# Editing a nanobody against GpW protein

The target is GpW protein from Alphaproteobacteria.

Target sequence: MSISSIIQIGGEDVDINAPCDVVTALKKRLIAVASGSSELIIRMGGEEVTFSKANVTQLKSLIADYEGQCARANGKGRQGRSRRLRFI

Starting nanobody: QVQLQESGGGLVQAGGSLRLSCAASGNTDSIIYTGWYRQAPGKERELVAGIAVGGRTNYADSVKGRFTISRDNAKNTVYLQMNSLKPEDTAVYYCAVRPTLRGLNSDSYYYWGQGTQVTVSS

Predicted structure:
Amino acid sequence: MSISSIIQIGGEDVDINAPCDVVTALKKRLIAVASGSSELIIRMGGEEVTFSKANVTQLKSLIADYEGQCARANGKGRQGRSRRLRFI
Amino acid sequence: QVQLQESGGGLVQAGGSLRLSCAASGNTDSIIYTGWYRQAPGKERELVAGIAVGGRTNYADSVKGRFTISRDNAKNTVYLQMNSLKPEDTAVYYCAVRPTLRGLNSDSYYYWGQGTQVTVSS
């Protein structure tokens, strides 16, 4: 596991390449952020992003994006009989 | 899904000021981080200033105390106020937004504006 893929969501180490885990970690904090009872801090290397009640819409949008990624990761049932038959 | 329109560039004398604007449209609720980047001829693109969701700002050392990044959420617009301009600030300035946590260190996860030229004459 590359150190560059690990981020901290609310102080919890999460692999950004595991979108379902990202969703779980983000959702743990959504109600508290929306009510104004806490902030959610996400740290990625030297950067820090903070969600508070004032920007909960952005947190919801981020959750929705990772829910889509999680769903795609779980939806591996697409037809792949010959993956080499790409448009050439 | 996010379109960016930059404005405010131009020619200015050393010691002068400019204000750059980056107006975002489309899925603007997805924006997590907005940054201003610049590239001078023959040089690599560098971060100038950024503003994250929550309002935390960061600046390159070369512009600290002279440049100020700010955001007007009602207009979905990020500004870069550039004061005390120097000839070495001459570059094309790009705004870029990051809509996901991916791409913190990768340009492939950013939406980029077309750039605006800033030229500082001595």

All structures and binding effects described here are computed predictions, not measurements.

## Trial 1

When you put R to Y at position 56, R to G at position 98 and R to I at position 102 into the binder, predicted affinity holds about level. The starting design remains the reference, on which edits are made and judged.

In CDR2, Y56 lies against target E47 and E48 but cannot keep the salt bridge to E48. In CDR3, G98 gives up the salt bridge to target E47, and I102 loses hydrogen bonds to target I16, N17 and Q69. These polar contacts may contribute little, although the pose also shifts, which could mask their loss.

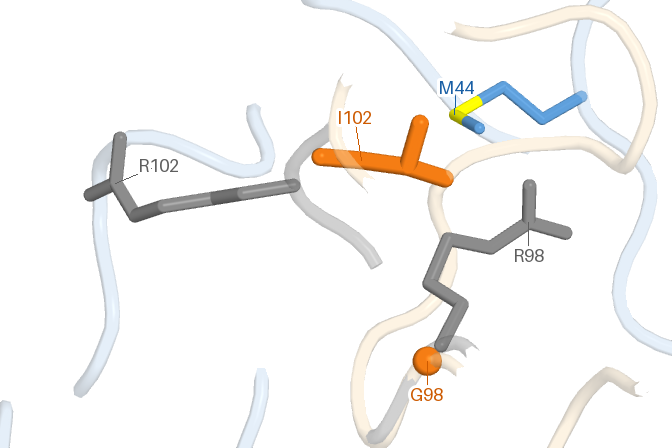
R to I at position 102 and R to G at position 98 near target M44, with the old binder overlaid on the new pose, old side chains gray, new ones orange and target residues blue. In every panel, a dashed line is a polar contact in that particular model; only those that persist from model to model count as bonds in the text.

## Trial 2

With S to N at position 30, T to S at position 100 and R to L at position 102, the binder's predicted hold loosens greatly.

In the reference, S30 and T100 only graze the target's helical surface, while R102 donates hydrogen bonds that a leucine side chain cannot. The variant has no reliable placement, so the cause stays open.

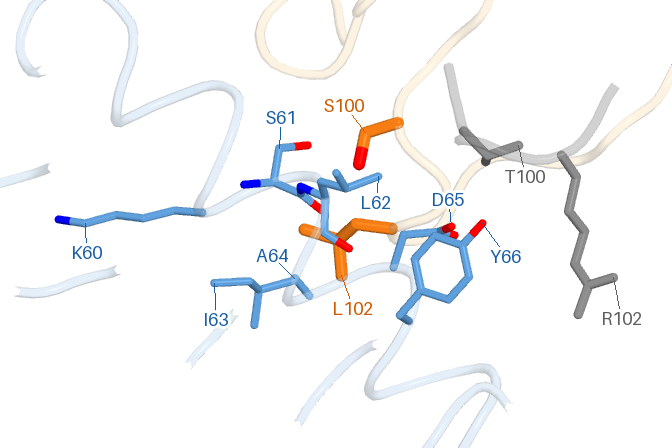
R to L at position 102 and T to S at position 100, overlaid on the reference pose near target L62, D65 and Y66.

## Trial 3

Compared with the reference, I to V at position 32 plus G to N at position 54 produces much looser predicted binding.

I32 in CDR1 rests on hydrophobic target residues V49, F51 and L62, and G54 in CDR2 bonds backbone to backbone with target T50. Valine may underfill the patch and asparagine may disturb the pairing, but the variant's pose is too uncertain to tell.

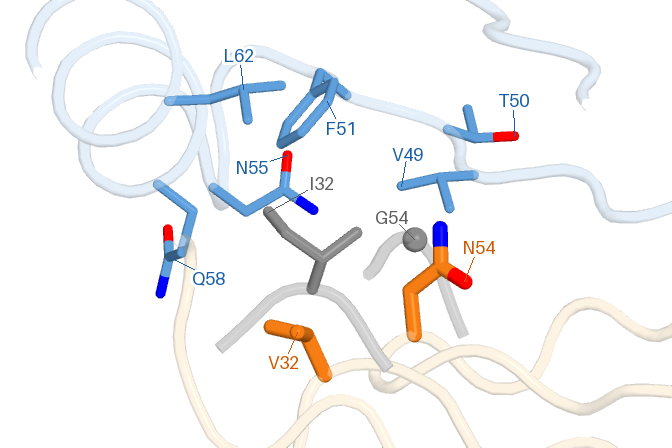
I to V at position 32 and G to N at position 54, with target V49, T50, F51 and L62.

## Trial 4

The variant with R to K at position 56 and Y to G at position 110 is predicted to bind better and becomes the reference.

K56 keeps the positive charge, and with it the salt bridge and packing against target E48. Binder position 110 has no lasting contact before or after, and R102 lets go of target I16. The contacts do not explain the gain or single out either edit.

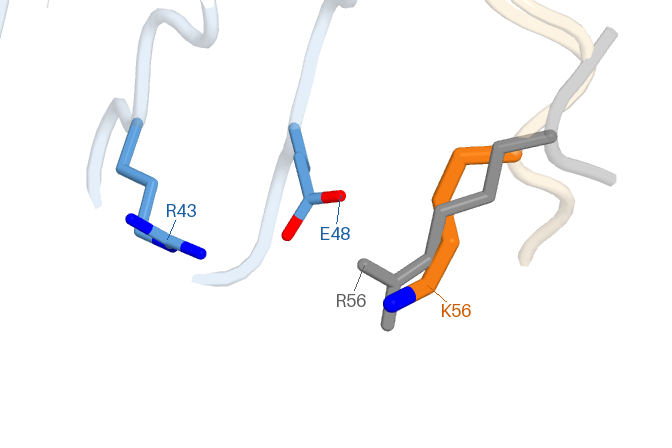
R to K at position 56, with target R43 and E48.

## Trial 5

When you introduce D to S at position 29, R to L at position 102 and L to F at position 104, predicted affinity falls.

S29, like the aspartate, only brushes target T57, Q58 and S61. L102 forfeits the hydrogen bond to target N17, and the bulkier F104 loses leucine's contact with target E47. Any of the three may contribute.

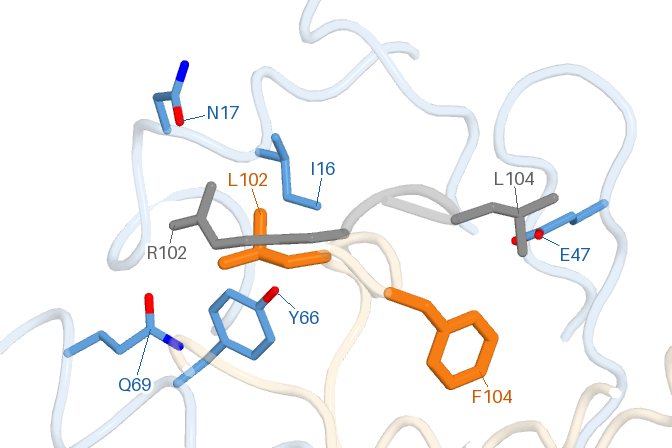
R to L at position 102 and L to F at position 104, with target I16, N17 and E47.

## Trial 6

With D to S at position 29 alone, the modelled hold on the target loosens.

Both side chains skim the same target helix, but nearby I32 leaves target L62 while Y33 settles against target E47. The cost may therefore be indirect, through the seating of CDR1.

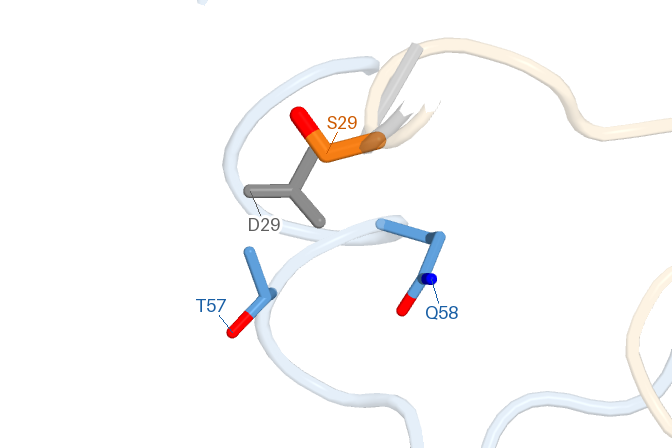
D to S at position 29, with target T57 and Q58.

## Trial 7

Combining G to S at position 54, R to V at position 98 and R to S at position 102 produces looser predicted binding than the reference.

S54 touches target T50 but lacks glycine's backbone hydrogen bond, and S102 drops the bond to target N17. Binder position 98 stays disengaged. I32 and A52 also lift off target V49, suggesting a poorer fit along that strand.

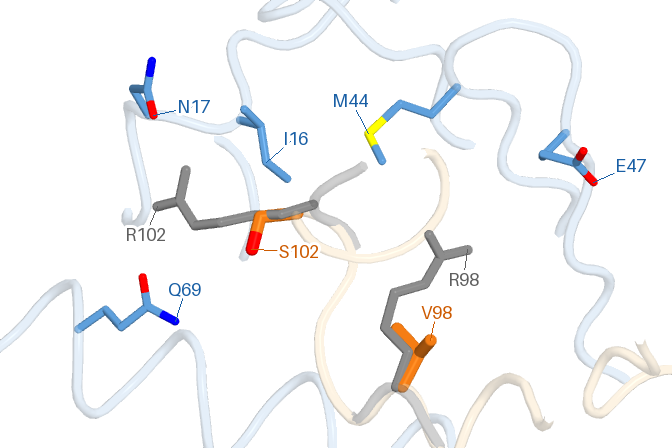
R to S at position 102 and R to V at position 98, with target N17, M44 and E47.

## Trial 8

The variant with R to E at position 98 is predicted to bind better and becomes the reference.

Neither residue touches the target steadily. Elsewhere in CDR3, T100 gains packing with target Y66 and R102 with target I16, while L101 leaves that same I16. Binder G54 also loses its backbone bond. The charge reversal may act by changing how CDR3 sits.

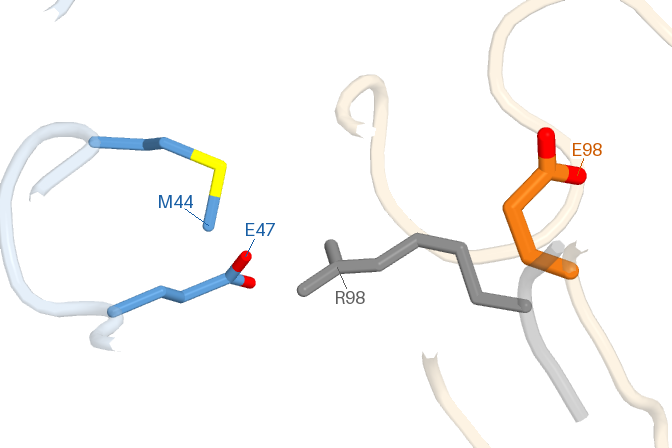
R to E at position 98, with target M44 and E47.

## Trial 9

When you put D to S at position 29 and G to S at position 54 into the binder, predicted affinity falls sharply.

Both original residues make only glancing contact, and the variant cannot be placed reliably, so contacts explain little. Glycine permits backbone angles that other residues resist, which may matter beside target T50.

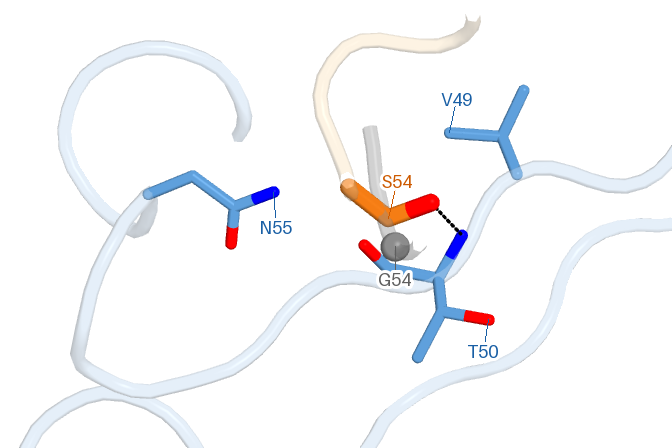
G to S at position 54, with target V49, T50 and N55.

## Trial 10

With N to Y at position 105, the binder's predicted hold becomes far looser.

Asparagine has no stable partner, whereas tyrosine lies against target I16 and M44. Binder L101 regains target I16, but I32 loses target V49. Added hydrophobic contact does not guarantee improvement, and these changes do not explain so large a drop.

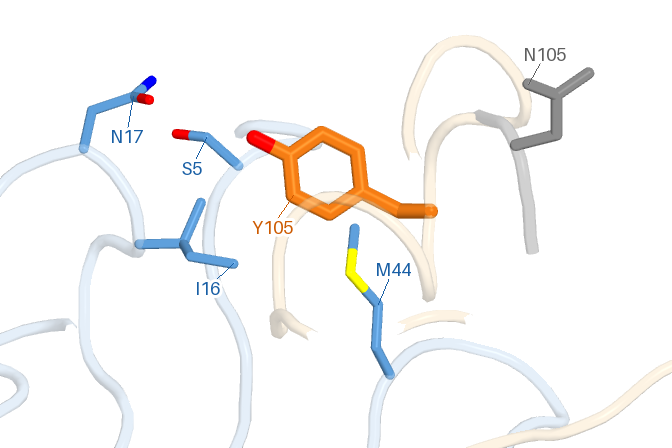
N to Y at position 105 near target I16 and M44, with the old binder overlaid on the new pose.

## Trial 11

Against the reference, Y to W at position 33 plus L to T at position 101 produces much looser computed binding.

In the reference, Y33 contacts target E47, and L101 nestles among target I7, I42, M44, L62 and Y66. Small, polar threonine probably suits this hydrophobic pocket poorly. Tryptophan's bulk may also matter, and the variant gives no dependable pose to check.

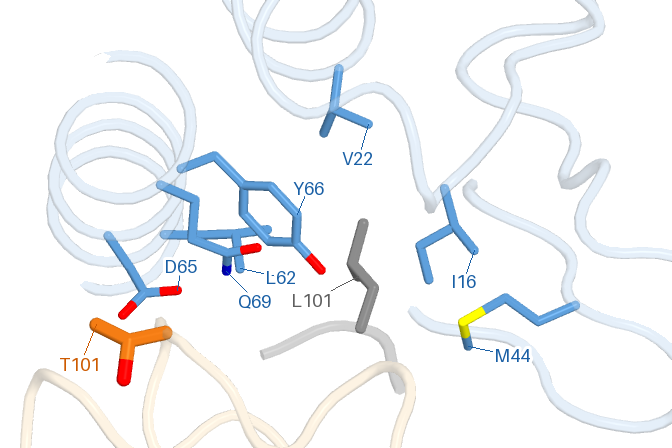
L to T at position 101, overlaid on the reference pose near target M44, L62 and Y66.

## Trial 12

The variant with G to H at position 54 and G to H at position 103 is predicted to bind worse.

H54 gains packing along target E48 to T50 and bonds to the T50 backbone, while H103 merely grazes target V49. However, binder V53 loses its backbone bond to target T50, as does L101 to target Y66. The larger side chains seem to displace more useful contacts than they add.

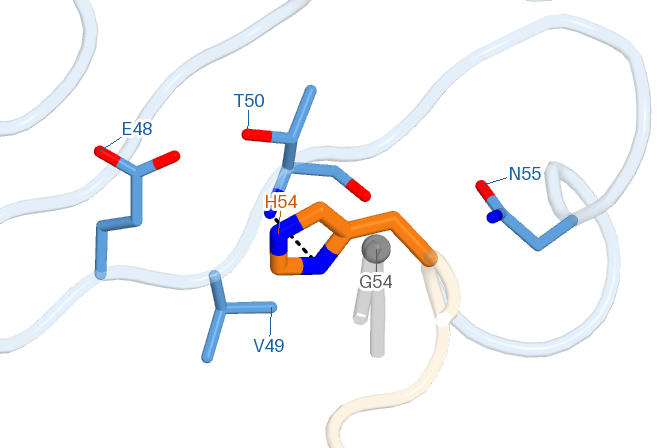
G to H at position 54, with target E48, V49 and T50.

## Trial 13

When you introduce D to N at position 29 and L to Y at position 101, expected affinity falls steeply.

N29 now rests on target T57. Y101 keeps most of the pocket contacts but loses both the packing and the backbone hydrogen bond to target Y66, and the pose shifts. The ring may fit poorly in a space that suits leucine.

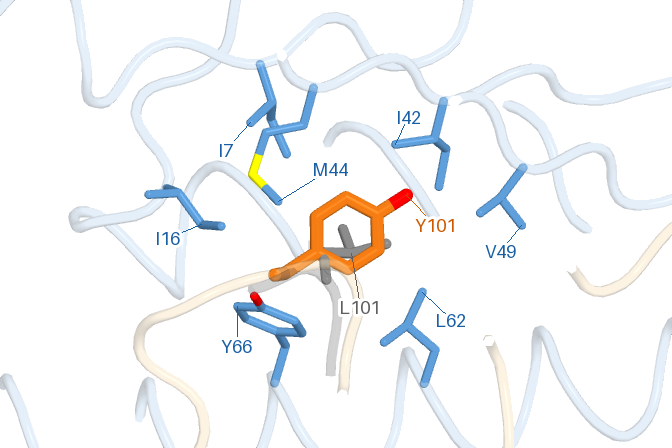
L to Y at position 101, with target I7, I42, M44, L62 and Y66.

## Trial 14

With D to S at position 29, Y to F at position 33 and N to Y at position 105, the predicted hold tightens, and this variant becomes the reference.

S29 stays peripheral. F33, lacking the hydroxyl, trades charged target E47 for hydrophobic V49, and Y105 covers target I16 and M44. Binder G54 recovers its backbone bond to target T50.

The edits at 29 and 105 are each unfavorable alone, so context matters. F33 may compensate as I32 again leaves target V49, but that edit is not tested by itself.

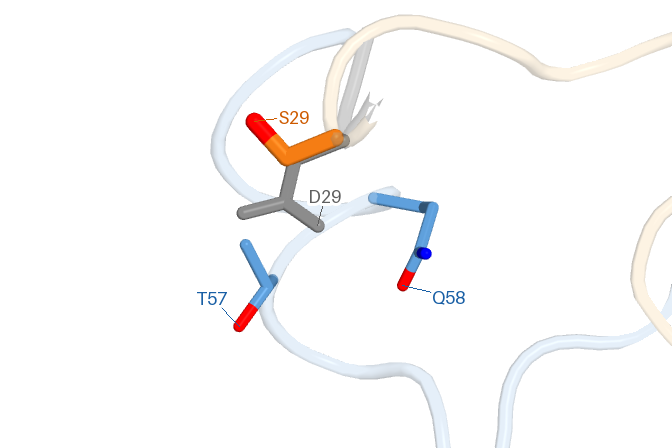
D to S at position 29, with target T57 and Q58.

## Trial 15

Together, S to L at position 30, N to S at position 58 and L to Y at position 101 produce far looser predicted binding than the reference.

Binder S30 and N58 scarcely reach the target, whereas L101 sits among target I16, I42, L62 and Y66. Tyrosine is again the likeliest cause, though it is not isolated and the variant's placement is uncertain.

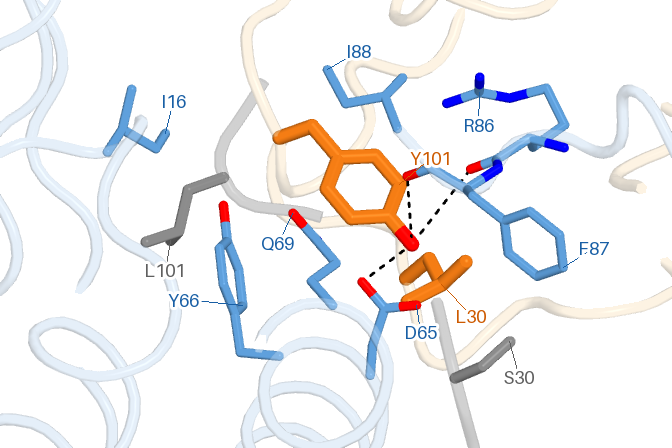
L to Y at position 101 and S to L at position 30, with target I16, D65, Y66 and Q69.

## Trial 16

The variant with S to N at position 30, T to S at position 100 and Y to L at position 105 is predicted to bind far worse.

No trustworthy pose emerges. The edits remove a methyl group beside target Y66 and an aromatic ring beside target I16 and M44, plausibly thinning the packing. Trial 2 shares the edits at 30 and 100, which casts suspicion on that pair.

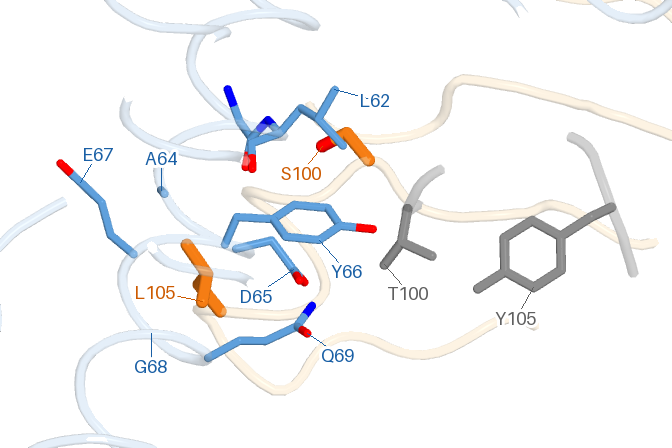
Y to L at position 105 and T to S at position 100, overlaid on the reference pose near target L62, D65 and Y66.

## Trial 17

When you put E to R at position 98 into the binder, predicted affinity falls sharply.

Neither side chain holds a target contact, yet T100 leaves target Y66, I32 leaves target Q58, and K56 loses its bond to the backbone of target G46. R102 regains its bond to target N17. As in trial 8, glutamate appears to help indirectly.

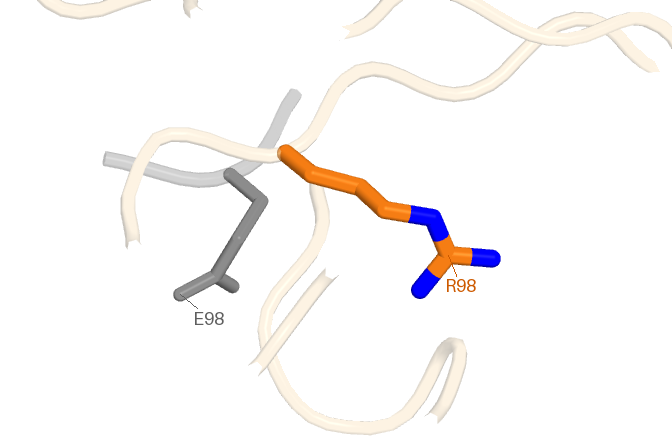
E to R at position 98, with no target residue close enough to draw.

## What the target wants from a binder

The best design comes from trial 14 and is predicted to bind far better than the start. It carries S29, F33, K56, E98, Y105 and G110.

Final sequence: QVQLQESGGGLVQAGGSLRLSCAASGNTSSIIFTGWYRQAPGKERELVAGIAVGGKTNYADSVKGRFTISRDNAKNTVYLQMNSLKPEDTAVYYCAVEPTLRGLYSDSYGYWGQGTQVTVSS

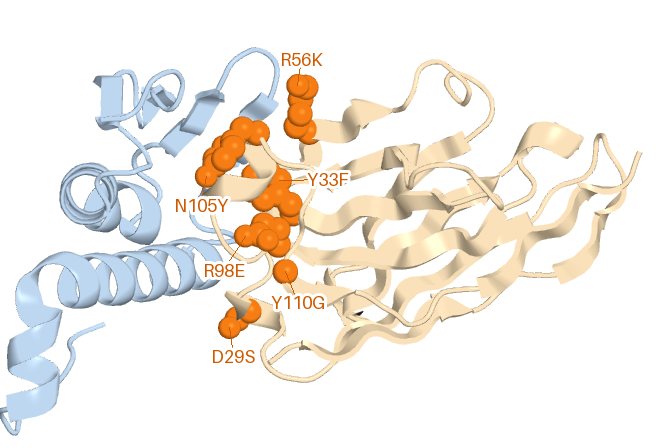
The final complex, with the target pale blue, the binder pale orange and side chains that differ from the start as orange spheres.

The final interface is confidently modelled, and the predictions favor hydrophobic packing beside a backbone pairing. In CDR3, they favor leucine at 101 among target I16, I42, L62 and Y66, supported by T100 on target Y66 and by L104 and Y105 around target M44. Nonpolar I32, F33, A52 and V53 cover the patch around target V49 and F51, while V53 and G54 pair with the backbone of target T50. K56 lies along target E48, and glutamate is preferred to arginine at binder position 98 despite making no steady contact.

The predictions disfavor variants that replace G54, shorten I32 or T100, or put threonine or tyrosine at 101, although each of these comes with other edits. They favor S29 and Y105 when combined with F33, and disfavor either one alone.